The target is a UspA domain-containing protein from Olavius sp. associated proteobacterium Delta 1.

Target sequence: MFNRILVALKFGPASLHALKKALELARVSDADLHIFHAQDYTFQETDENDPEFVEIKKKTEIYYADEIEPLLGSLANVTFKSQPADPALHICKLAHMLPADLIVLGCHQLAEKISMGRLDYVGVTILEKAPCPVMLVPFNDR

Starting nanobody, numbered sequentially along the chain: EVQLVESGGGVVQPGGSLRLSCVASRIGYNMDMMAWYRQTPGNQRDWLATIISGDIAVYADSVKGRFTVSRDNAKNTVYLQMNSLRPEDTALYYCRDSQYNYWGQGTLVTVSS

Predicted starting complex, target first:
Amino acid sequence: MFNRILVALKFGPASLHALKKALELARVSDADLHIFHAQDYTFQETDENDPEFVEIKKKTEIYYADEIEPLLGSLANVTFKSQPADPALHICKLAHMLPADLIVLGCHQLAEKISMGRLDYVGVTILEKAPCPVMLVPFNDR
Amino acid sequence: EVQLVESGGGVVQPGGSLRLSCVASRIGYNMDMMAWYRQTPGNQRDWLATIISGDIAVYADSVKGRFTVSRDNAKNTVYLQMNSLRPEDTALYYCRDSQYNYWGQGTLVTVSS
């Protein structure tokens, strides 16, 4: 049984699939769900009026409202945060601080389904440094 | 550690189209946030377009409606489709990995009659 589940989210169908599985676990476990989306960490020092940052922020808010918020339903203990960060380091930091007792992330087949495995550098780093169990949720978009 | 290689530049008439490609050297490379910039002599690089996870794209006002950024993760490639090209689009075009601040070498686009 889990108490605090942390989801590492990027936008797209693989990550949404992983979020849906985390939601199922949170409901069964009566757990808090924390969703984190890392923006490009170089924006930490960027002028808030930078045109690229402004446009990304707008599109991120729209994506959340259209694709993520409807999935959450009436679950009372959900948080969503999106901020500039190194994704692997920040997820592990959050997992330590909450503390999280589960990290959930999606994985996605590359061009050749069997040639490269399912994790990028961010996923490998999270597995190596996580202070708690990590659940990988596979997705095949063929 | 990663090299980004742009291609597809060339000479085109006003109103024409070009598609630029940016290939990352490492298979499985995280291309979740990739951007296109351009530069004319004596000026800073100008941001044009950025693509993030979920194929969400954002554009500078100067290219909105004319340029489209897209990505093929299977090929480690980001594209910039440039339509309705104008002489003022003449520049050296760069792709950038925003997460690690890597830049390509650039590919030259010349729009002239």

All structures and effects on binding described here are computational predictions rather than measurements.

The first candidate, p.Thr50Leu + p.Ala57Gln, alters the binder's CDR2, where Thr50 hydrogen-bonds to and rests against target Glu52, and Ala57 grazes target Lys59. The variant is predicted to lose much of its affinity, so the starting design remains the baseline. No reliable bound arrangement emerges. Leucine lacks the hydroxyl that serves Glu52, a plausible cost, though the glutamine may share the blame.

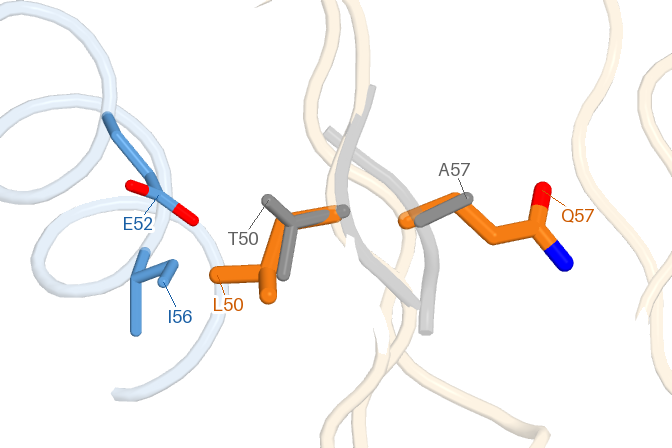
Close-up of p.Thr50Leu + p.Ala57Gln laid onto the baseline pose, with old side chains gray, new ones orange, and target Glu52 and Ile56 blue. Here and below, any dashes link polar atoms that lie close in one sampled model; some don't hold up in repeat predictions, and the text doesn't count them.

In p.Ser53Asn + p.Tyr100Ala, the original CDR2 serine lies against target Lys10 and Phe11 and hydrogen-bonds to the Phe11 backbone, while the CDR3 tyrosine brushes target Tyr121. Next to the baseline, this candidate is modelled as binding worse. Asn53 keeps the Phe11 contacts but leaves Lys10. The binder shifts, losing Thr50's packing against target Glu52 and Gly54's backbone hydrogen bond to Phe11, which suggests that the larger amide fits awkwardly.

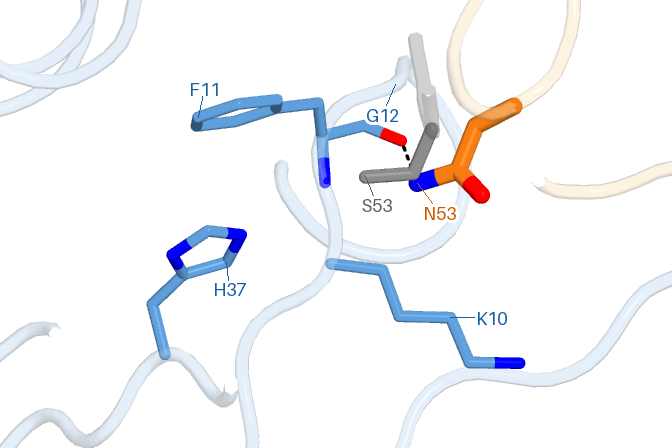
The p.Ser53Asn replacement beside target Lys10, Phe11, Gly12 and His37.

Candidate p.Tyr59Ile + p.Arg96Ser changes two lightly engaged residues: Tyr59 in CDR2 skims target Glu55, and Arg96 in CDR3 skims target Thr42. By prediction, it binds far less strongly, and its position on the target becomes uncertain. Such faint original contacts do not explain so large a loss.

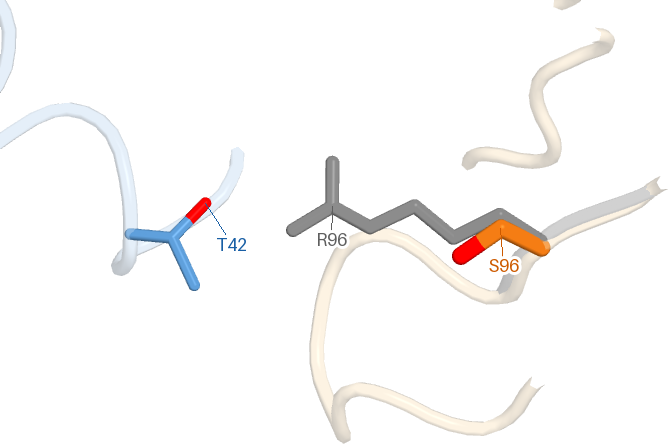
The p.Arg96Ser replacement overlaid on the baseline pose near target Thr42.

The pair p.Ser53Gly + p.Ile56His alters two CDR2 neighbours of target Phe11. Binder Ser53 also meets target Lys10, and binder Ile56 also meets target Lys59 and Tyr63. Relative to the baseline, the pair greatly weakens the computed association, leaving no dependable model of the complex. A polar imidazole may be a poor substitute for isoleucine among aromatic rings, and glycine may loosen the loop.

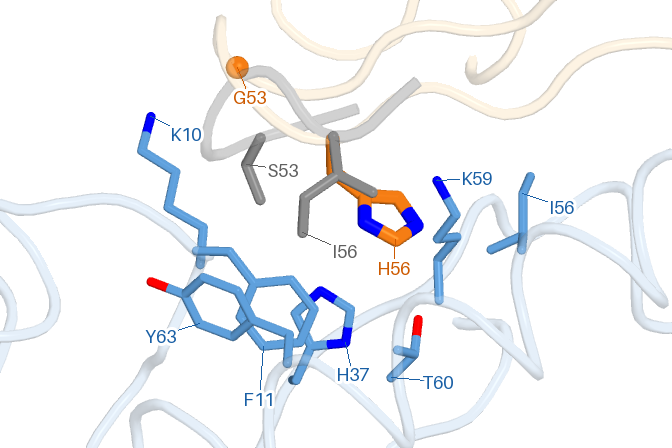
The p.Ser53Gly + p.Ile56His replacements on the baseline pose, with target residues including Lys10, Phe11, Lys59 and Tyr63.

With p.Met33Trp + p.Ala57Gly, the changes fall on a CDR1 methionine that sits against target Asp40 and Phe43 and on the CDR2 alanine that just reaches target Lys59. Predicted binding strength is higher than for the baseline, and both replacements are carried forward. Trp33 retains the methionine's partners and adds target Gln39 and Ile56, while Gly57 stays marginal. The broad indole probably covers this patch more fully, although its effect is not separated from the glycine's. The gain comes even though binder Thr50 stops packing against target Glu52 and binder Asp61 approaches the like-charged target Glu55.

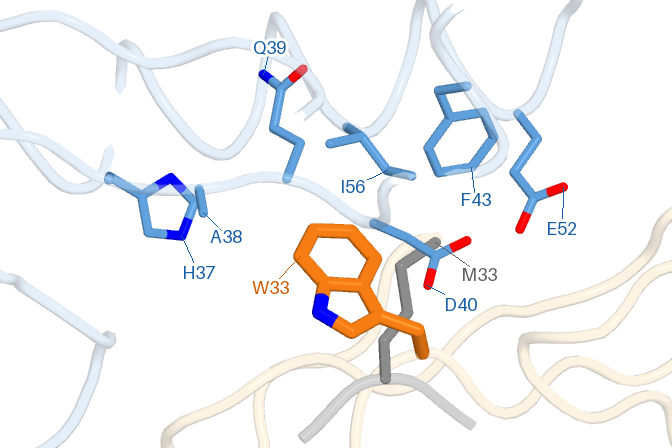
The p.Met33Trp replacement among target residues including Gln39, Asp40, Phe43 and Ile56.

Candidate p.Asp32Gln + p.Tyr100Thr replaces a CDR1 aspartate salt-bridged to target Lys10 and a CDR3 tyrosine that now has no lasting contact. It is expected to be a looser binder than the baseline. Neither new residue holds on to the target. Binder Ile52 gains target Ile56, but Trp33 loses target Phe43 and Ser53 loses Lys10. Removing the negative charge opposite Lys10 is the simplest explanation.

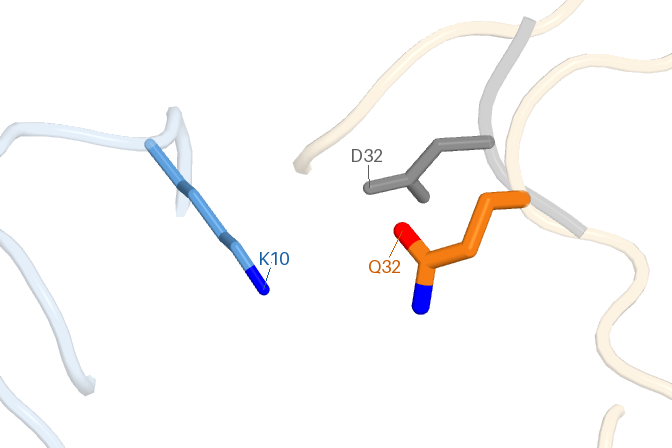
The p.Asp32Gln replacement and target Lys10.

In p.Val58Arg + p.Ser98Asp, the CDR2 valine nestles against Glu55, Ile56 and Lys59 on a target helix, and the CDR3 serine lightly touches target Asp40 and Thr42. The prediction is that this variant will lose a great deal of affinity. It finds no convincing placement. Arginine may be too long for the valine's compact site, and aspartate could be repelled by Asp40.

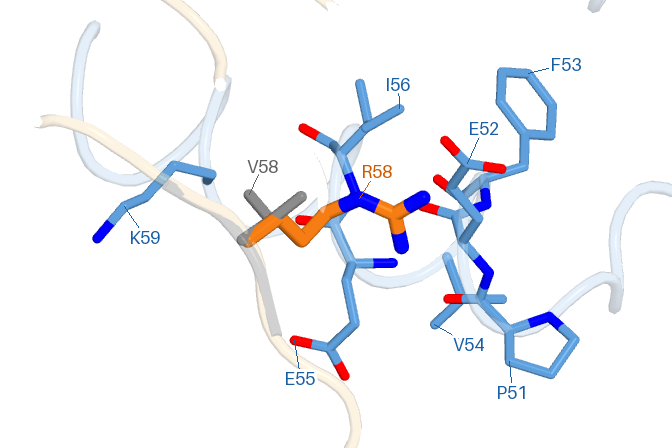
The p.Val58Arg replacement superimposed on the baseline pose, with target residues including Glu55, Ile56 and Lys59.

The single replacement p.Tyr59His concerns the CDR2 tyrosine at the fringe of target Glu55. Next to the baseline, this variant is computed to bind better, and it becomes the new baseline. His59 itself still only grazes Glu55. Elsewhere, binder Ile52 gains target Lys59, Ser53 stops packing against target Lys10 and Phe11, and Gly54 loses its backbone bond to Phe11. The gain belongs to the histidine, but the contacts do not explain it; the smaller ring may let CDR2 settle differently.

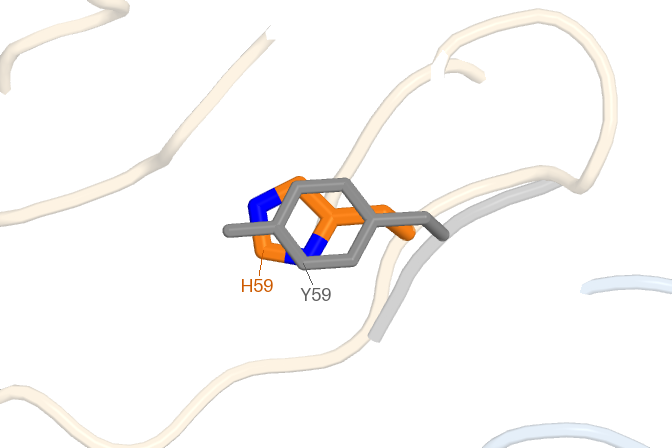
The p.Tyr59His replacement, with no target residue near enough to be drawn.

Candidate p.Ile52Val + p.Ser98Thr changes the CDR2 isoleucine lying against target Phe11 and Lys59, along with the CDR3 serine, which now hydrogen-bonds to target Asp40. On the modelled evidence, it probably binds much less strongly. Thr98 preserves the hydrogen bond and binder Ile56 gains target Tyr63, but Val52 reaches only Phe11. The shorter side chain may be unable to span the gap to Lys59, though that is a small change for so large an effect.

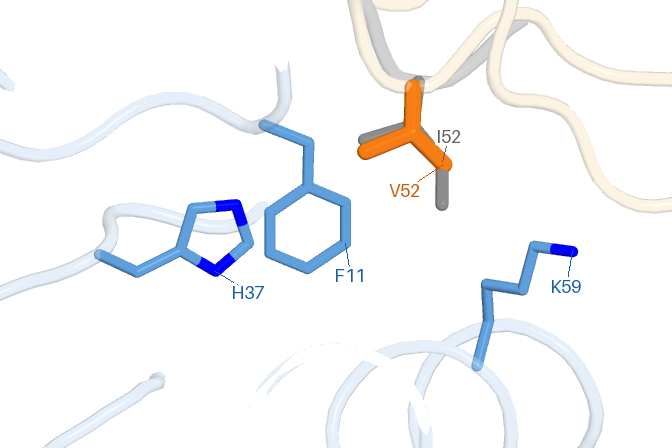
The p.Ile52Val replacement with target Phe11, His37 and Lys59.

The pair p.Gly57Gln + p.His59Asp acts on CDR2, where Gly57 and His59 make glancing contact with target Lys59 and Glu55, respectively. Relative to the baseline, it sharply weakens the predicted association. Gln57 forms a backbone hydrogen bond with target Lys59, Asp59 has no stable partner, and the binder moves. Binder Asn30 bonds to target Asp120, but Asp32 also nears that acid, while Trp33 loses target His37 and Ile52 loses target Lys59. An added negative charge near Glu55, or the loss of glycine's flexibility, could drive the movement.

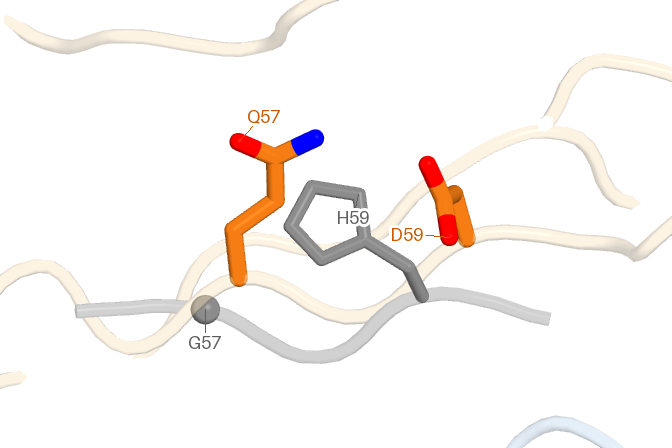
The p.Gly57Gln + p.His59Asp replacements, with no target residue within drawing distance.

In p.Ser53Trp + p.Arg96Asn, the CDR2 serine hydrogen-bonds to the backbone of target Phe11, and the CDR3 arginine by now forms a salt bridge with target Glu52. Modelled binding strength is far lower than for the baseline, and no trustworthy complex results. Tryptophan may crowd the serine's site, and neutral asparagine cannot maintain a salt bridge.

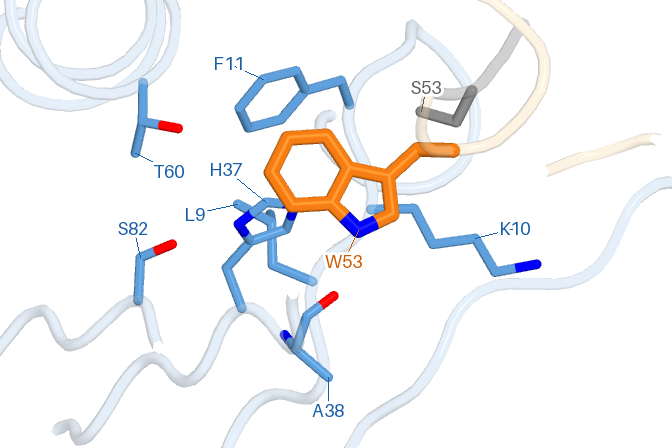
The p.Ser53Trp replacement set on the baseline pose, with target residues including Lys10, Phe11 and His37.

Candidate p.Val58Asn + p.Ser98Arg exchanges the CDR2 valine resting on target Glu55, Ile56 and Lys59 and the CDR3 serine bonded to target Asp40. Together the replacements are predicted to make a much looser binder, with no well-defined docking position. Putting a polar amide against target Ile56 is a plausible cause, although this pair alone cannot apportion the loss.

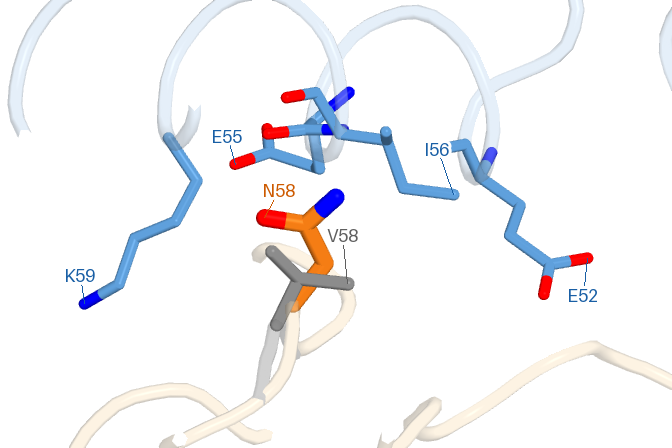
The p.Val58Asn replacement mapped onto the baseline pose beside target Glu52, Glu55, Ile56 and Lys59.

With p.Asp32Asn + p.Ser98His, the residues replaced are the CDR1 salt-bridge partner of target Lys10 and the CDR3 hydrogen-bond partner of target Asp40. The variant is expected to suffer a large drop in affinity. His98 hydrogen-bonds to target Asp40 and Glu52 and leans on Phe43, and CDR2 trades some contacts, but Asn32 scarcely reaches Lys10. As with glutamine at this position, the missing charge seems to matter, here apparently outweighing the histidine's new contacts.

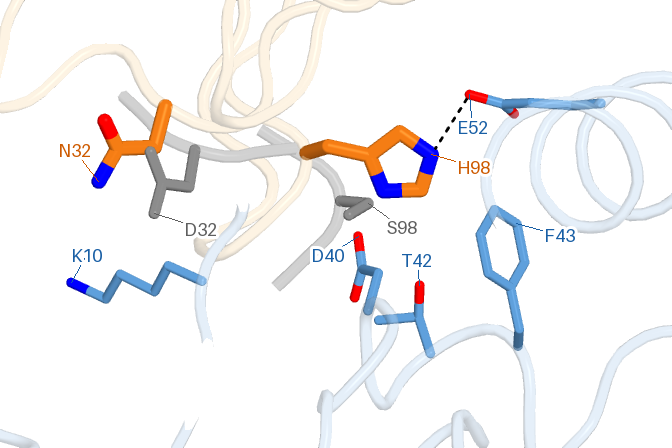
The p.Asp32Asn + p.Ser98His replacements with target Lys10, Asp40, Thr42, Phe43 and Glu52.

The pair p.Ser98Arg + p.Tyr100Lys lies in CDR3, where Ser98 hydrogen-bonds to target Asp40 and Tyr100 has no persistent partner. Next to the baseline, this candidate is predicted to bind better, and both replacements are kept. Arg98 forms a salt bridge with target Glu52, hydrogen-bonds to Thr42 and Thr46, and lies along Thr42 and Phe43. Binder Gln99 takes over the bond to Asp40, and binder Ile56 gains target Lys59 and Tyr63. Lys100 stays unengaged, so arginine's reach and charge are the likelier cause, though neither replacement is tested alone. This also points to Asn58 as the liability in p.Val58Asn + p.Ser98Arg.

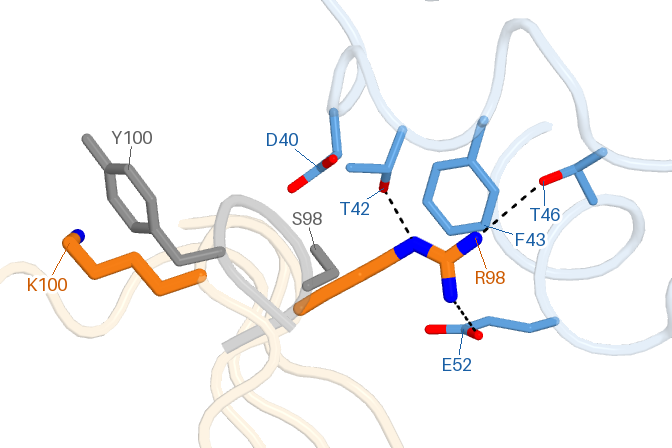
The p.Ser98Arg + p.Tyr100Lys replacements with target Asp40, Thr42, Phe43, Thr46 and Glu52.

Candidate p.Trp33Met + p.Arg98Ser restores two starting residues. Trp33 in CDR1 covers target Gln39, Asp40, Phe43 and Ile56, and Arg98 in CDR3 engages target Thr42, Phe43, Thr46 and Glu52. The variant is computed to bind far less strongly than the baseline. Met33 misses Gln39, Ser98 only brushes Thr42 and Glu52, and binder Gln99 leaves target Tyr41. Since Gly57 and Lys100 remain, the result supports a substantial role for Trp33, Arg98 or both.

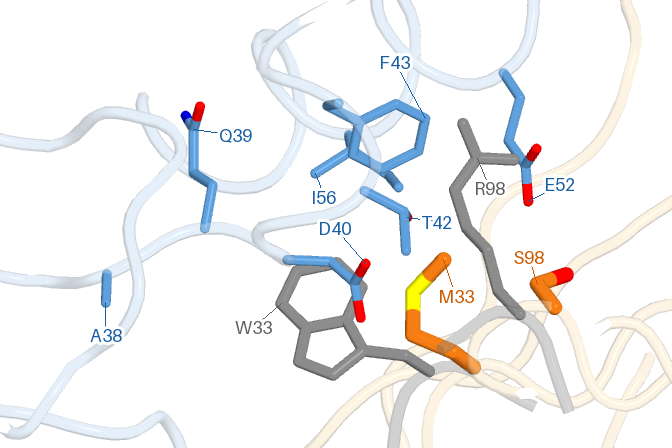
The p.Trp33Met + p.Arg98Ser replacements with target residues including Gln39, Asp40, Thr42, Phe43 and Glu52.

The best design overall carries p.Met33Trp + p.Ala57Gly + p.Tyr59His + p.Ser98Arg + p.Tyr100Lys. It is predicted to bind far better than the starting nanobody, and its interface is modelled with confidence.

Final sequence: EVQLVESGGGVVQPGGSLRLSCVASRIGYNMDWMAWYRQTPGNQRDWLATIISGDIGVHADSVKGRFTVSRDNAKNTVYLQMNSLRPEDTALYYCRDRQKNYWGQGTLVTVSS

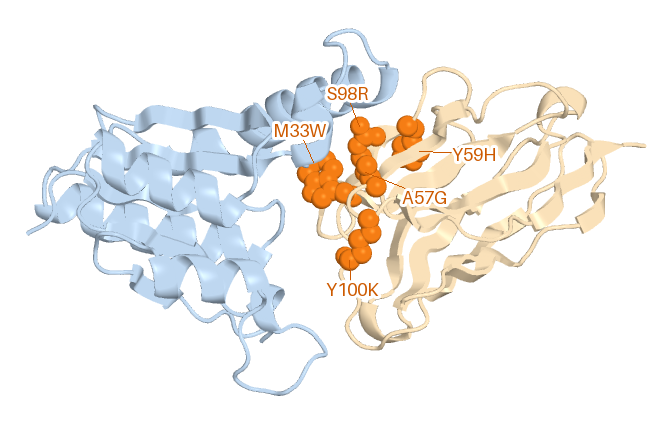
The whole final complex, with the target pale blue, the binder pale orange, and side chains that differ from the start as orange spheres.

The predictions favor large side chains around target Phe43: a broad aromatic at binder position 33, and at 98 a long cation that reaches target Thr42, Thr46 and Glu52, with Gln99 alongside against target Asp40 and Tyr41. They also favor an acid at 32 opposite target Lys10. In CDR2, branched hydrophobic residues at 52, 56 and 58 cover target Phe11 and the helical face from Glu55 to Tyr63, while small hydroxyl residues at 50 and 53 bond to target Glu52 and the Phe11 backbone. Framework Trp47 rests on target Pro51, Glu52 and Glu55, and Lys64 pairs with Glu55, but neither is varied here. Histidine is preferred to tyrosine at binder position 59, for reasons that remain unclear.

The predictions argue against neutralizing binder Asp32, shortening Ile52, placing polar or charged residues at 56 or 58, and replacing Thr50, Ser53 or Arg96. Each of these cautions rests on paired replacements, so the cost at any single position is an inference.